# Minibinder variants against an isochorismatase-like domain-containing protein

The target is an isochorismatase-like domain-containing protein.

Target sequence: MACIPGALPFAFDFDPASTALIVIDMQRDFVEPGGFGASLGNDVTRLQAIIPTVAALIQAARNAGLPVIHTRECHKPDLSDLPPAKRDRGSPSLRIGDPGPMGRILIAGEPGADIIPELAPLPAEIVLDKPGKGAFYATPLADHLARLGVRSLIFAGVTTEVCVQTTMREANDRGFACLLAEDATESYFPAFKAAAVKMIRAQGGIVGWTAFTAEIATALKGGAE

Starting binder sequence: SEKEAENKIAIKKMLIEARRAAAAYFEELKKLNPKLAQEFQAEADPALDELSDFLGENADDIEKVKKRLEEFLKELKESYEKYKKLAQ

This is the structural model for those sequences.
Amino acid sequence: MACIPGALPFAFDFDPASTALIVIDMQRDFVEPGGFGASLGNDVTRLQAIIPTVAALIQAARNAGLPVIHTRECHKPDLSDLPPAKRDRGSPSLRIGDPGPMGRILIAGEPGADIIPELAPLPAEIVLDKPGKGAFYATPLADHLARLGVRSLIFAGVTTEVCVQTTMREANDRGFACLLAEDATESYFPAFKAAAVKMIRAQGGIVGWTAFTAEIATALKGGAE
Amino acid sequence: SEKEAENKIAIKKMLIEARRAAAAYFEELKKLNPKLAQEFQAEADPALDELSDFLGENADDIEKVKKRLEEFLKELKESYEKYKKLAQ
């Protein structure tokens, strides 16, 4: 058993042997200046700023023997998995599947959909393509977690209030204990990140716990013993 | 700047200290009376959020940040002592 004494809303106890790290959507399209996020007018510098922290968290998870799961939000080239409501949302001239600076926007096999090279997955790590904001919808995530005997999940990645929070809420409904690495997640909008973090831990952890990466890493070292 | 980066690191350490103090008080109260521990937590959680916001907003003034942390820890202890007395 491992413990994070400074977790909010209170100390978080977990078994590293049944815990996985999920790194949400650290993709070029969202994080890099030439990607889809920047093309929508978002400032990507906040997302880029967490890259070293996410890298440190991934390394701590690897050193402790945790499964590391990476997600990518992307769609098939023929758009067969893209609902009209999702495609029609936003600018008519900048839709998922349209040409963008990094290839077709959020399309599997295009450069923009790739995880950033700074966080490249290892061959044994799971890379999960998801058509939704949450990572459980229309993916084998639940089956992977069951096969791995996972009961607790540590979350990192982008954006805090969209794909990260949606996935955490899906996991919470499924009975997983959820922990957000709150300095290894970010939003284009500081107020949205702050609100999402508070929503997650409100009401005695109604969705889950939050903690800083340094404390998570310390707990993983002690728990690995 | 380099100074701002150093202050942000110090602020994370201060927040970890504050969170650990609140967790320790909660665990002590839970041994005495779980319902009163939940009431303490209901006071402490928004206060920790306000501390985090204040320290982040004032990261360029480390002395102001340190002073606020000291005030927060005193307030937290006073809250704990109030609930401890009610639990006994």
């Amino acid at each position: 058993m491992a413990c994070i004494p400074g977790a909010l809303p209170f100390a978080f106890d977990f078994d590293p042997a049944s815990t996985a790290l999920i790194v949400i959507d650290m993709q070029r399209d969202f994080v890099e200046p030439g990607g889809f996020g920047a093309s929508l007018g978002n400032d990507v510098t906040r997302l880029q700023a967490i890259i070293p922290t996410v890298a440190a968290l991934i390394q701590a998870a690897r050193n402790a023997g945790l499964p590391v799961i990476h997600t990518r939000e992307c769609h098939k080239p023929d758009l067969s998995d893209l609902p009209p409501a999702k495609r029609d949302r936003g600018s008519p001239s900048l839709r998922i599947g349209d040409p963008g600076p990094m290839g077709r926007i959020l399309i599997a096999g295009e450069p923009g959909a790739d995880i950033i090279p700074e966080l490249a997955p290892l061959p044994a790590e799971i890379v999960l393509d998801k058509p939704g904001k949450g990572a459980f919808y229309a993916t084998p995530l639940a089956d992977h977690l069951a096969r791995l005997g996972v009961r607790s999940l540590i979350f990192a990645g982008v954006t805090t209030e969209v794909c990260v929070q949606t996935t955490m809420r899906e996991a919470n409904d499924r009975g997983f204990a959820c922990l957000l690495a709150e300095d290894a997640t970010e939003s284009y909008f500081p107020a949205f990140k702050a609100a999402a973090v508070k929503m997650i831990r409100a009401q005695g952890g109604i969705v889950g716990w939050t903690a800083f990466t340094a404390e998570i890493a310390t707990a993983l070292k002690g728990g690995a013993e | 700047s380099e100074k701002e980066a150093e202050n942000k690191i110090a602020i994370k350490k201060m927040l970890i200290e504050a969170r650990r103090a609140a967790a320790a008080y909660f665990e002590e109260l839970k041994k005495l009376n779980p319902k009163l521990a939940q009431e303490f937590q209901a006071e402490a959680d928004p206060a920790l959020d306000e501390l985090s916001d204040f320290l982040g907003e004032n990261a360029d003034d480390i002395e102001k940040v340190k002073k606020r942390l000291e005030e927060f820890l005193k307030e937290l202890k006073e809250s704990y002592e109030k609930y401890k007395k009610l639990a006994q």

All structures and binding effects described here are computed rather than measured, and they may be mistaken.

1. The first replacement is L15E, in helix 1 of the binder, where Leu15 rests against the target's Phe212. The variant is predicted to bind far worse than the starting sequence and cannot be placed reliably on the target. A charged carboxylate is probably a poor substitute for a hydrophobic side chain beside this aromatic ring.

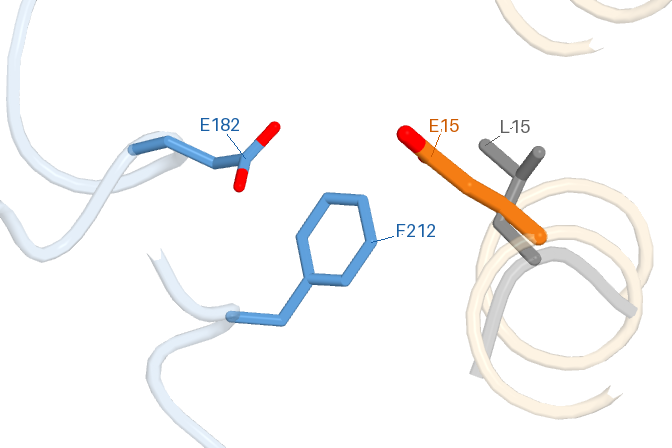
L15E overlaid on the starting complex near target Glu182 and Phe212, with the old side chain in gray, the new one in orange and target residues in blue. In every panel, a dashed line is a polar contact in that particular model; the text follows the consensus of the predictions, so the two can differ.

2. D49S changes a helix 2 aspartate that lies against target Lys198 and forms a salt bridge with target Arg201. Predicted binding is far worse. No dependable bound structure emerges, but a short, neutral serine would presumably leave these basic residues without one of their acidic partners.

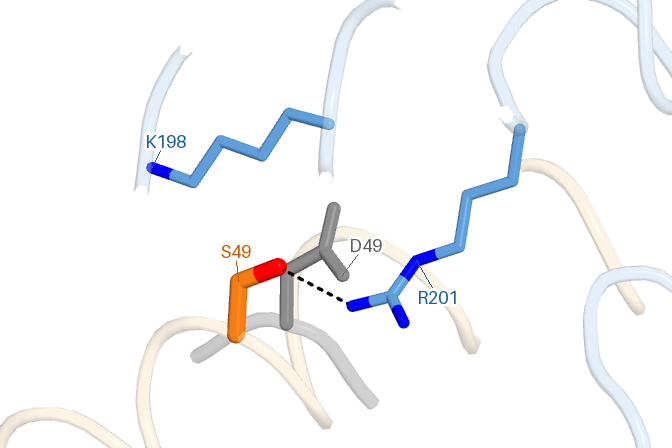
D49S beside target Lys198 and Arg201.

3. In helix 1, K12I replaces a lysine that touches target Phe212 and Asp183 and pairs with the charge of the latter. This variant is expected to bind far worse, and its position on the target is uncertain. Isoleucine offers hydrocarbon surface but no positive charge, which suggests that the salt bridge matters.

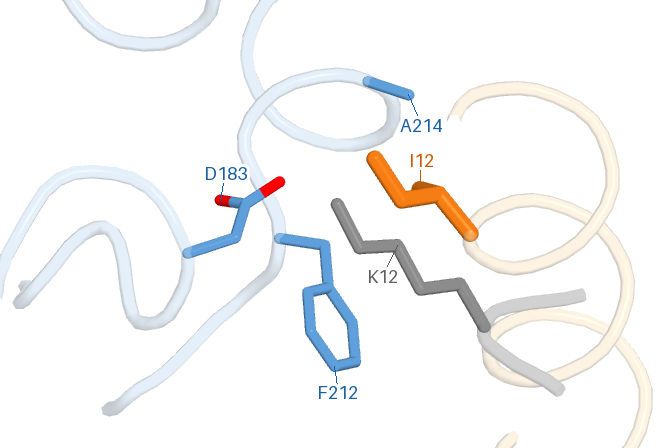
K12I with target Asp183, Phe212 and Ala214.

4. R19L alters binder Arg19, which contacts target Gly6, Leu8 and Phe212 and forms a salt bridge with target Glu182, while lying near the like charge of target Arg201. The prediction is for worse binding, with no well-defined complex. Losing the salt bridge and the arginine's reach probably outweighs any relief from repulsion.

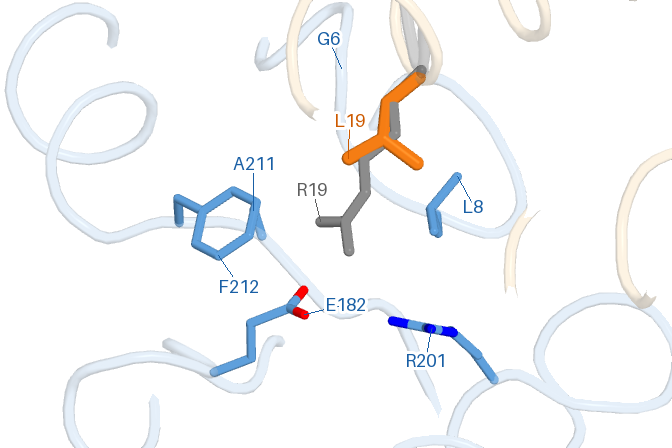
R19L overlaid on the starting complex, among target Gly6, Leu8, Glu182, Arg201 and Phe212.

5. D45F replaces a helix 2 aspartate that only grazes target Pro9. The variant is predicted to bind far better and becomes the parent sequence, on which further replacements are made. Phe45 lies against target Leu8 and Pro9. Elsewhere, binder Gln41 gains contact with target Phe10, and binder Arg20 loses its salt bridge to target Glu215. The ring likely helps by covering a nonpolar stretch of loop that suits aspartate poorly.

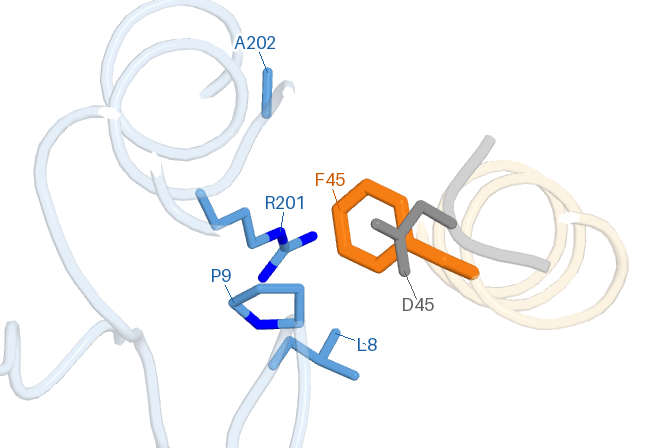
D45F with target Leu8, Pro9, Arg201 and Ala202.

6. D49E lengthens the binder side chain that forms a salt bridge with target Arg201. Modelled binding is far better, and Glu49 joins Phe45 in the parent sequence. The salt bridge persists, while binder Gln41 loses its contact with target Phe10. The extra methylene may let the charges meet with less strain, though the contacts alone do not explain the gain.

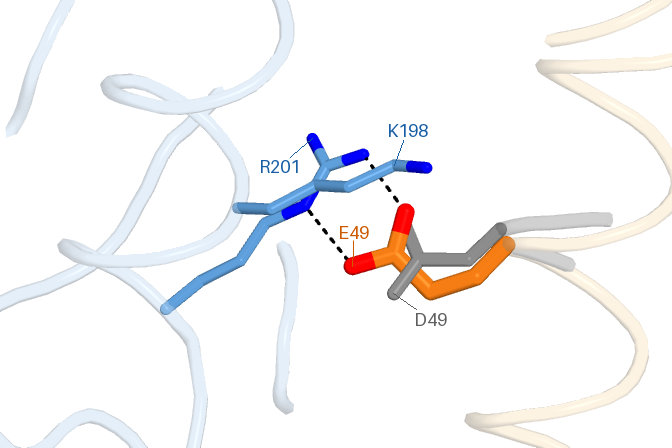
D49E beside target Lys198 and Arg201.

7. This step combines I16V, R19G and F45V. Binder Ile16 touches target Phe212 and Glu215, Arg19 pairs with target Glu182, and Phe45 now meets target Leu8, Pro9 and Arg201. The combination is predicted to bind far worse and has no trustworthy placement. All three side chains shrink, so lost packing and a lost salt bridge are plausible causes, but their shares cannot be separated.

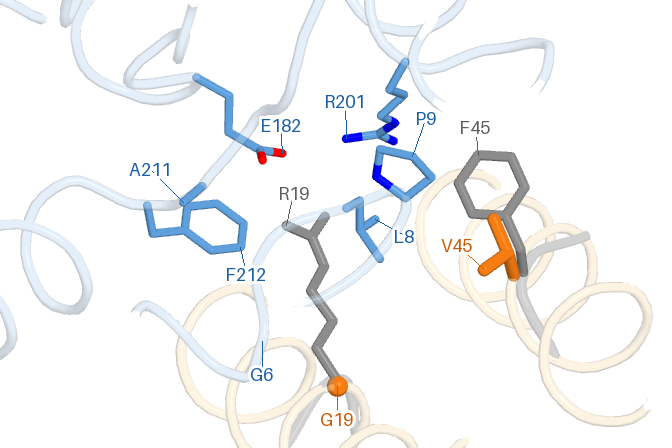
R19G and F45V overlaid on the parent complex, near target Leu8, Pro9, Glu182, Arg201 and Phe212.

8. R19A, A23L and E49Q come together. In the parent sequence, Arg19 and Glu49 pair with target Glu182 and Arg201 respectively, and Ala23 sits against target Pro5. Far worse binding is predicted, and the bound arrangement is unresolved. Neutralizing both salt-bridging residues could account for this, leaving the effect of the bulkier Leu23 unknown.

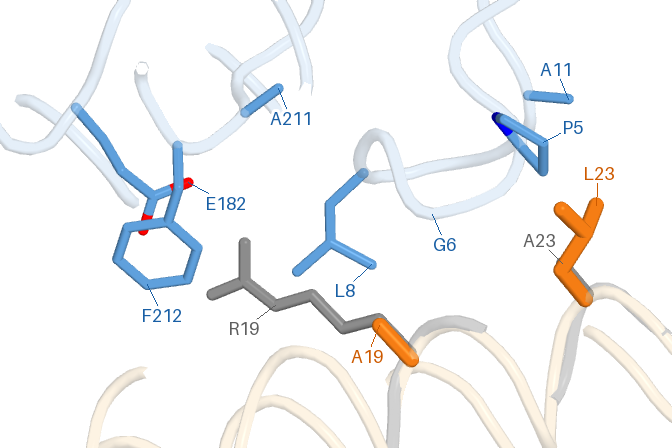
R19A and A23L overlaid on the parent complex, near target Pro5, Gly6, Leu8, Glu182 and Phe212.

9. I9A in helix 1 accompanies P46K and G56N in helix 2, all at positions without lasting target contact. The result is predicted to bind better, and all three enter the parent sequence. The new residues make no consistent contact either, and binder Gln41 loses its hydrogen bond to the backbone of target Pro9, so the interface offers no explanation. Replacing proline and glycine may steady helix 2, although no replacement is tested alone.

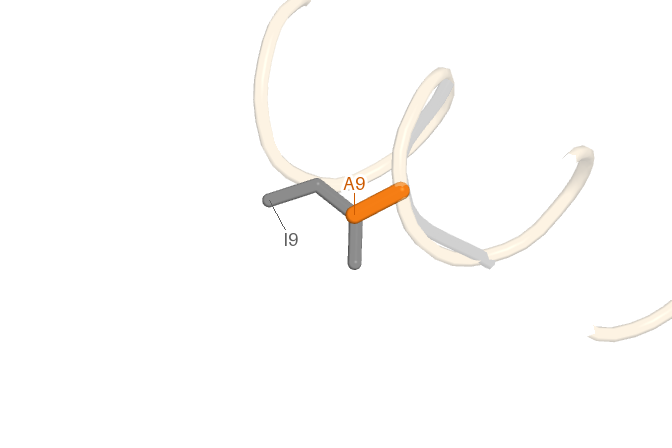
I9A, with no target residue near enough to be drawn.

10. A23G, Q41I and F45Q change binder residues along the target's N-terminal loop. Ala23 touches target Pro5, Gln41 again touches target Phe10, and Phe45 covers target Leu8, Pro9 and Arg201. Computed binding is far worse. Gly23 only brushes Pro5, Ile41 stays on Phe10, and binder Phe26 also reaches Phe10. Gln45 keeps Pro9 and hydrogen-bonds to the backbone of Arg201, but leaves Leu8. Reduced nonpolar packing at positions 23 and 45 may outweigh the added contacts.

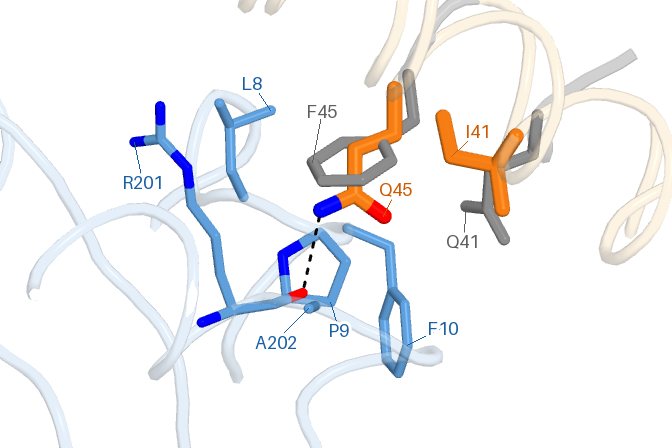
F45Q and Q41I with target Leu8, Pro9, Phe10 and Arg201.

11. The replacements here are L15K, R19N and D53T. Binder Leu15 leans on target Phe212, while Arg19 and Asp53 form salt bridges with target Glu182 and Lys198 respectively. The variant is expected to bind far worse, and no clear binding mode is found. Likely contributors are the new charge beside Phe212 and the removal of both ion pairs.

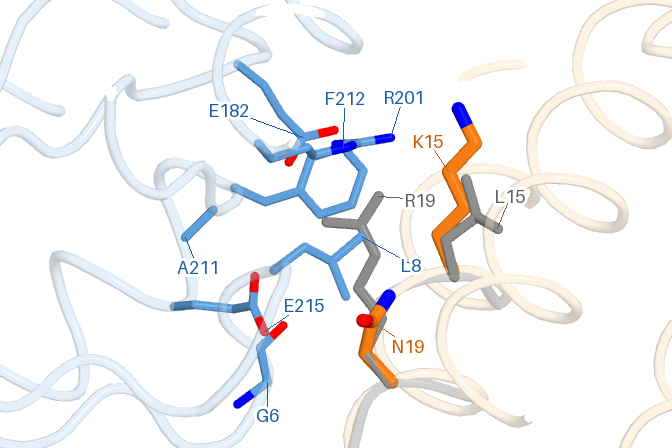
R19N and L15K overlaid on the parent complex, near target Leu8, Glu182, Arg201 and Phe212.

12. Q41R, F45Y and E49R run along one face of helix 2. Gln41 contacts target Phe10, Phe45 contacts target Leu8, Pro9 and Arg201, and Glu49 pairs with that same arginine. Together they give far worse predicted binding. Arg41 and Tyr45 retain their predecessors' partners, but Arg49 has no lasting contact. Charge reversal opposite Arg201 is the likeliest cause, though the other replacements may contribute.

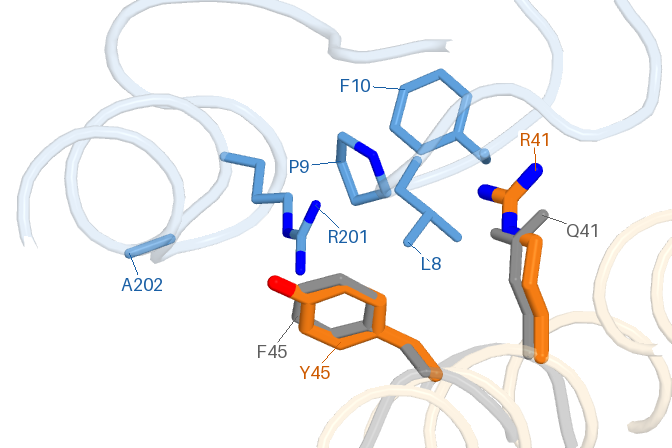
F45Y and Q41R with target Leu8, Pro9, Phe10 and Arg201.

13. I16F puts an aromatic ring where binder Ile16 meets target Phe212 and Glu215. The variant is predicted to bind far worse than the parent sequence. Phe16 touches the same residues, so the contacts do not reveal why. The larger, flat side chain may fit this space less well than isoleucine.

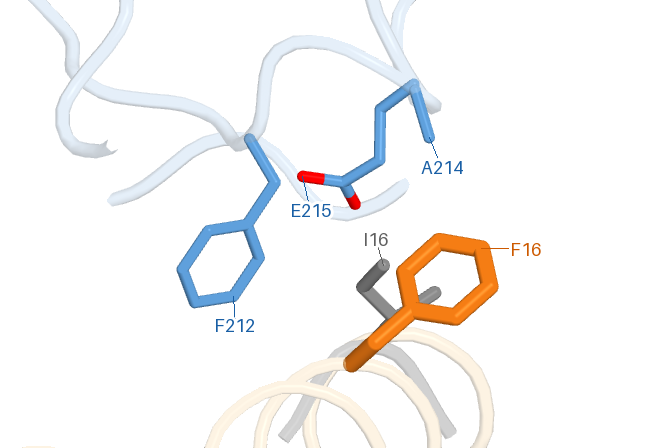
I16F beside target Phe212, Ala214 and Glu215.

14. R19P replaces the binder arginine that spans target Gly6, Leu8 and Phe212 and pairs with target Glu182. Binding comes out far worse in the prediction, without a reliable complex. Proline cannot supply the salt bridge and, lacking a backbone amide hydrogen, probably also distorts helix 1.

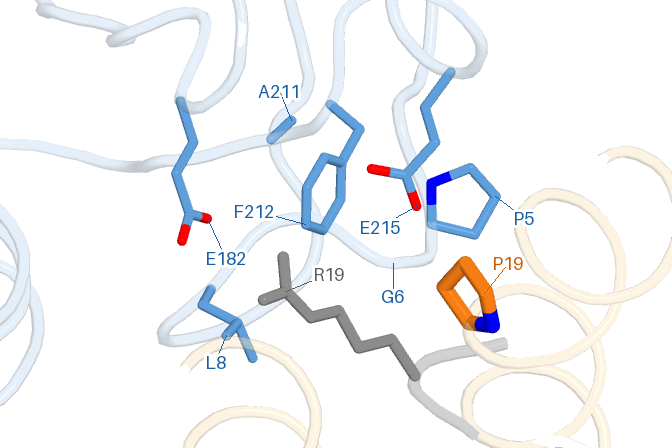
R19P among target Pro5, Gly6, Leu8, Glu182 and Phe212.

15. R20Y changes a helix 1 arginine that has no persistent target contact in the parent sequence. Predicted binding is about the same, and the replacement is not carried forward. Tyr20 reaches target Pro5, Gly6 and Glu215, but these added contacts apparently bring little net benefit.

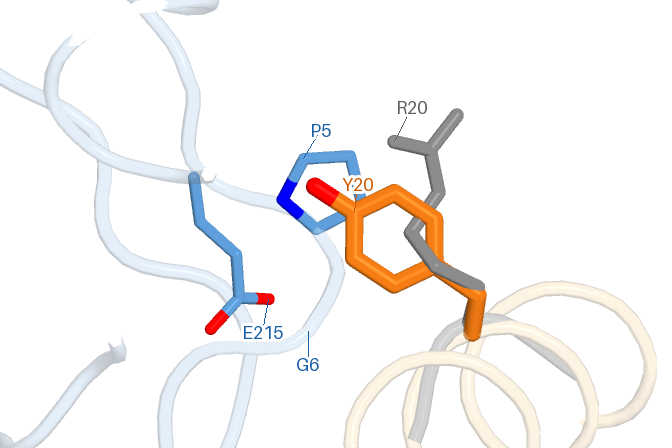
R20Y with target Pro5, Gly6 and Glu215.

16. R20K exchanges the same unengaged arginine for another basic residue. Expected binding is essentially unchanged, so the parent sequence keeps Arg20. Lys20 also finds no regular partner on the target, consistent with a position that contributes little.

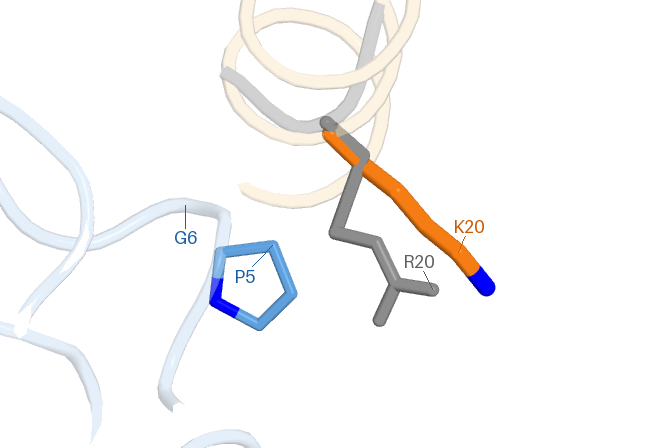
R20K near target Pro5 and Gly6.

The best design overall is the parent sequence from step 9. It carries I9A, D45F, P46K, D49E and G56N, has a confidently modelled interface, and is predicted to bind far better than the starting sequence.

Final binder sequence: SEKEAENKAAIKKMLIEARRAAAAYFEELKKLNPKLAQEFQAEAFKALEELSDFLNENADDIEKVKKRLEEFLKELKESYEKYKKLAQ

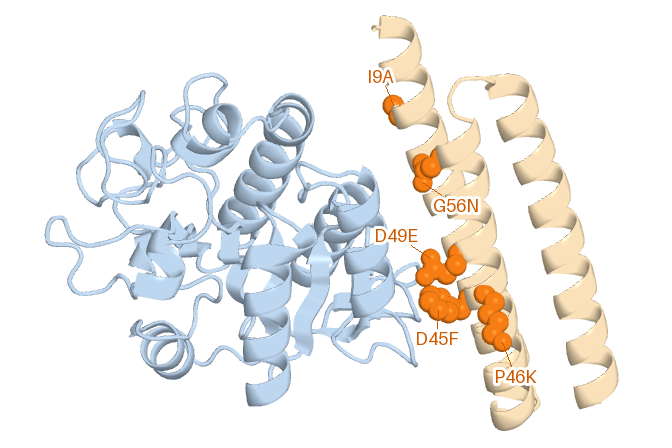
The final complex, with the target in pale blue, the binder in pale orange and side chains that differ from the start as orange spheres.

Against this target, the predictions favor two hydrophobic patches flanked by salt bridges. On binder helix 1, the aliphatic Leu15 and Ile16 sit against target Phe212. The long, basic Lys12 and Arg19 touch that same residue while pairing with target Asp183 and Glu182 respectively, and the small Ala23 meets target Pro5.

On binder helix 2, the predictions favor phenylalanine at position 45 over target Leu8 and Pro9, and an acid at position 49 facing target Arg201, with glutamate strongly preferred to aspartate. Gln41 contacts target Phe10 and Asp53 pairs with target Lys198, though neither is varied alone. Position 20 tolerates tyrosine or lysine, and removing helix-breaking residues away from the interface may help.

The predictions argue against an acid at binder position 15, a bulky ring at 16, loss of the basic side chain at 12 or 19, a small or polar residue in place of the ring at 45, and a neutral or positive residue at 49.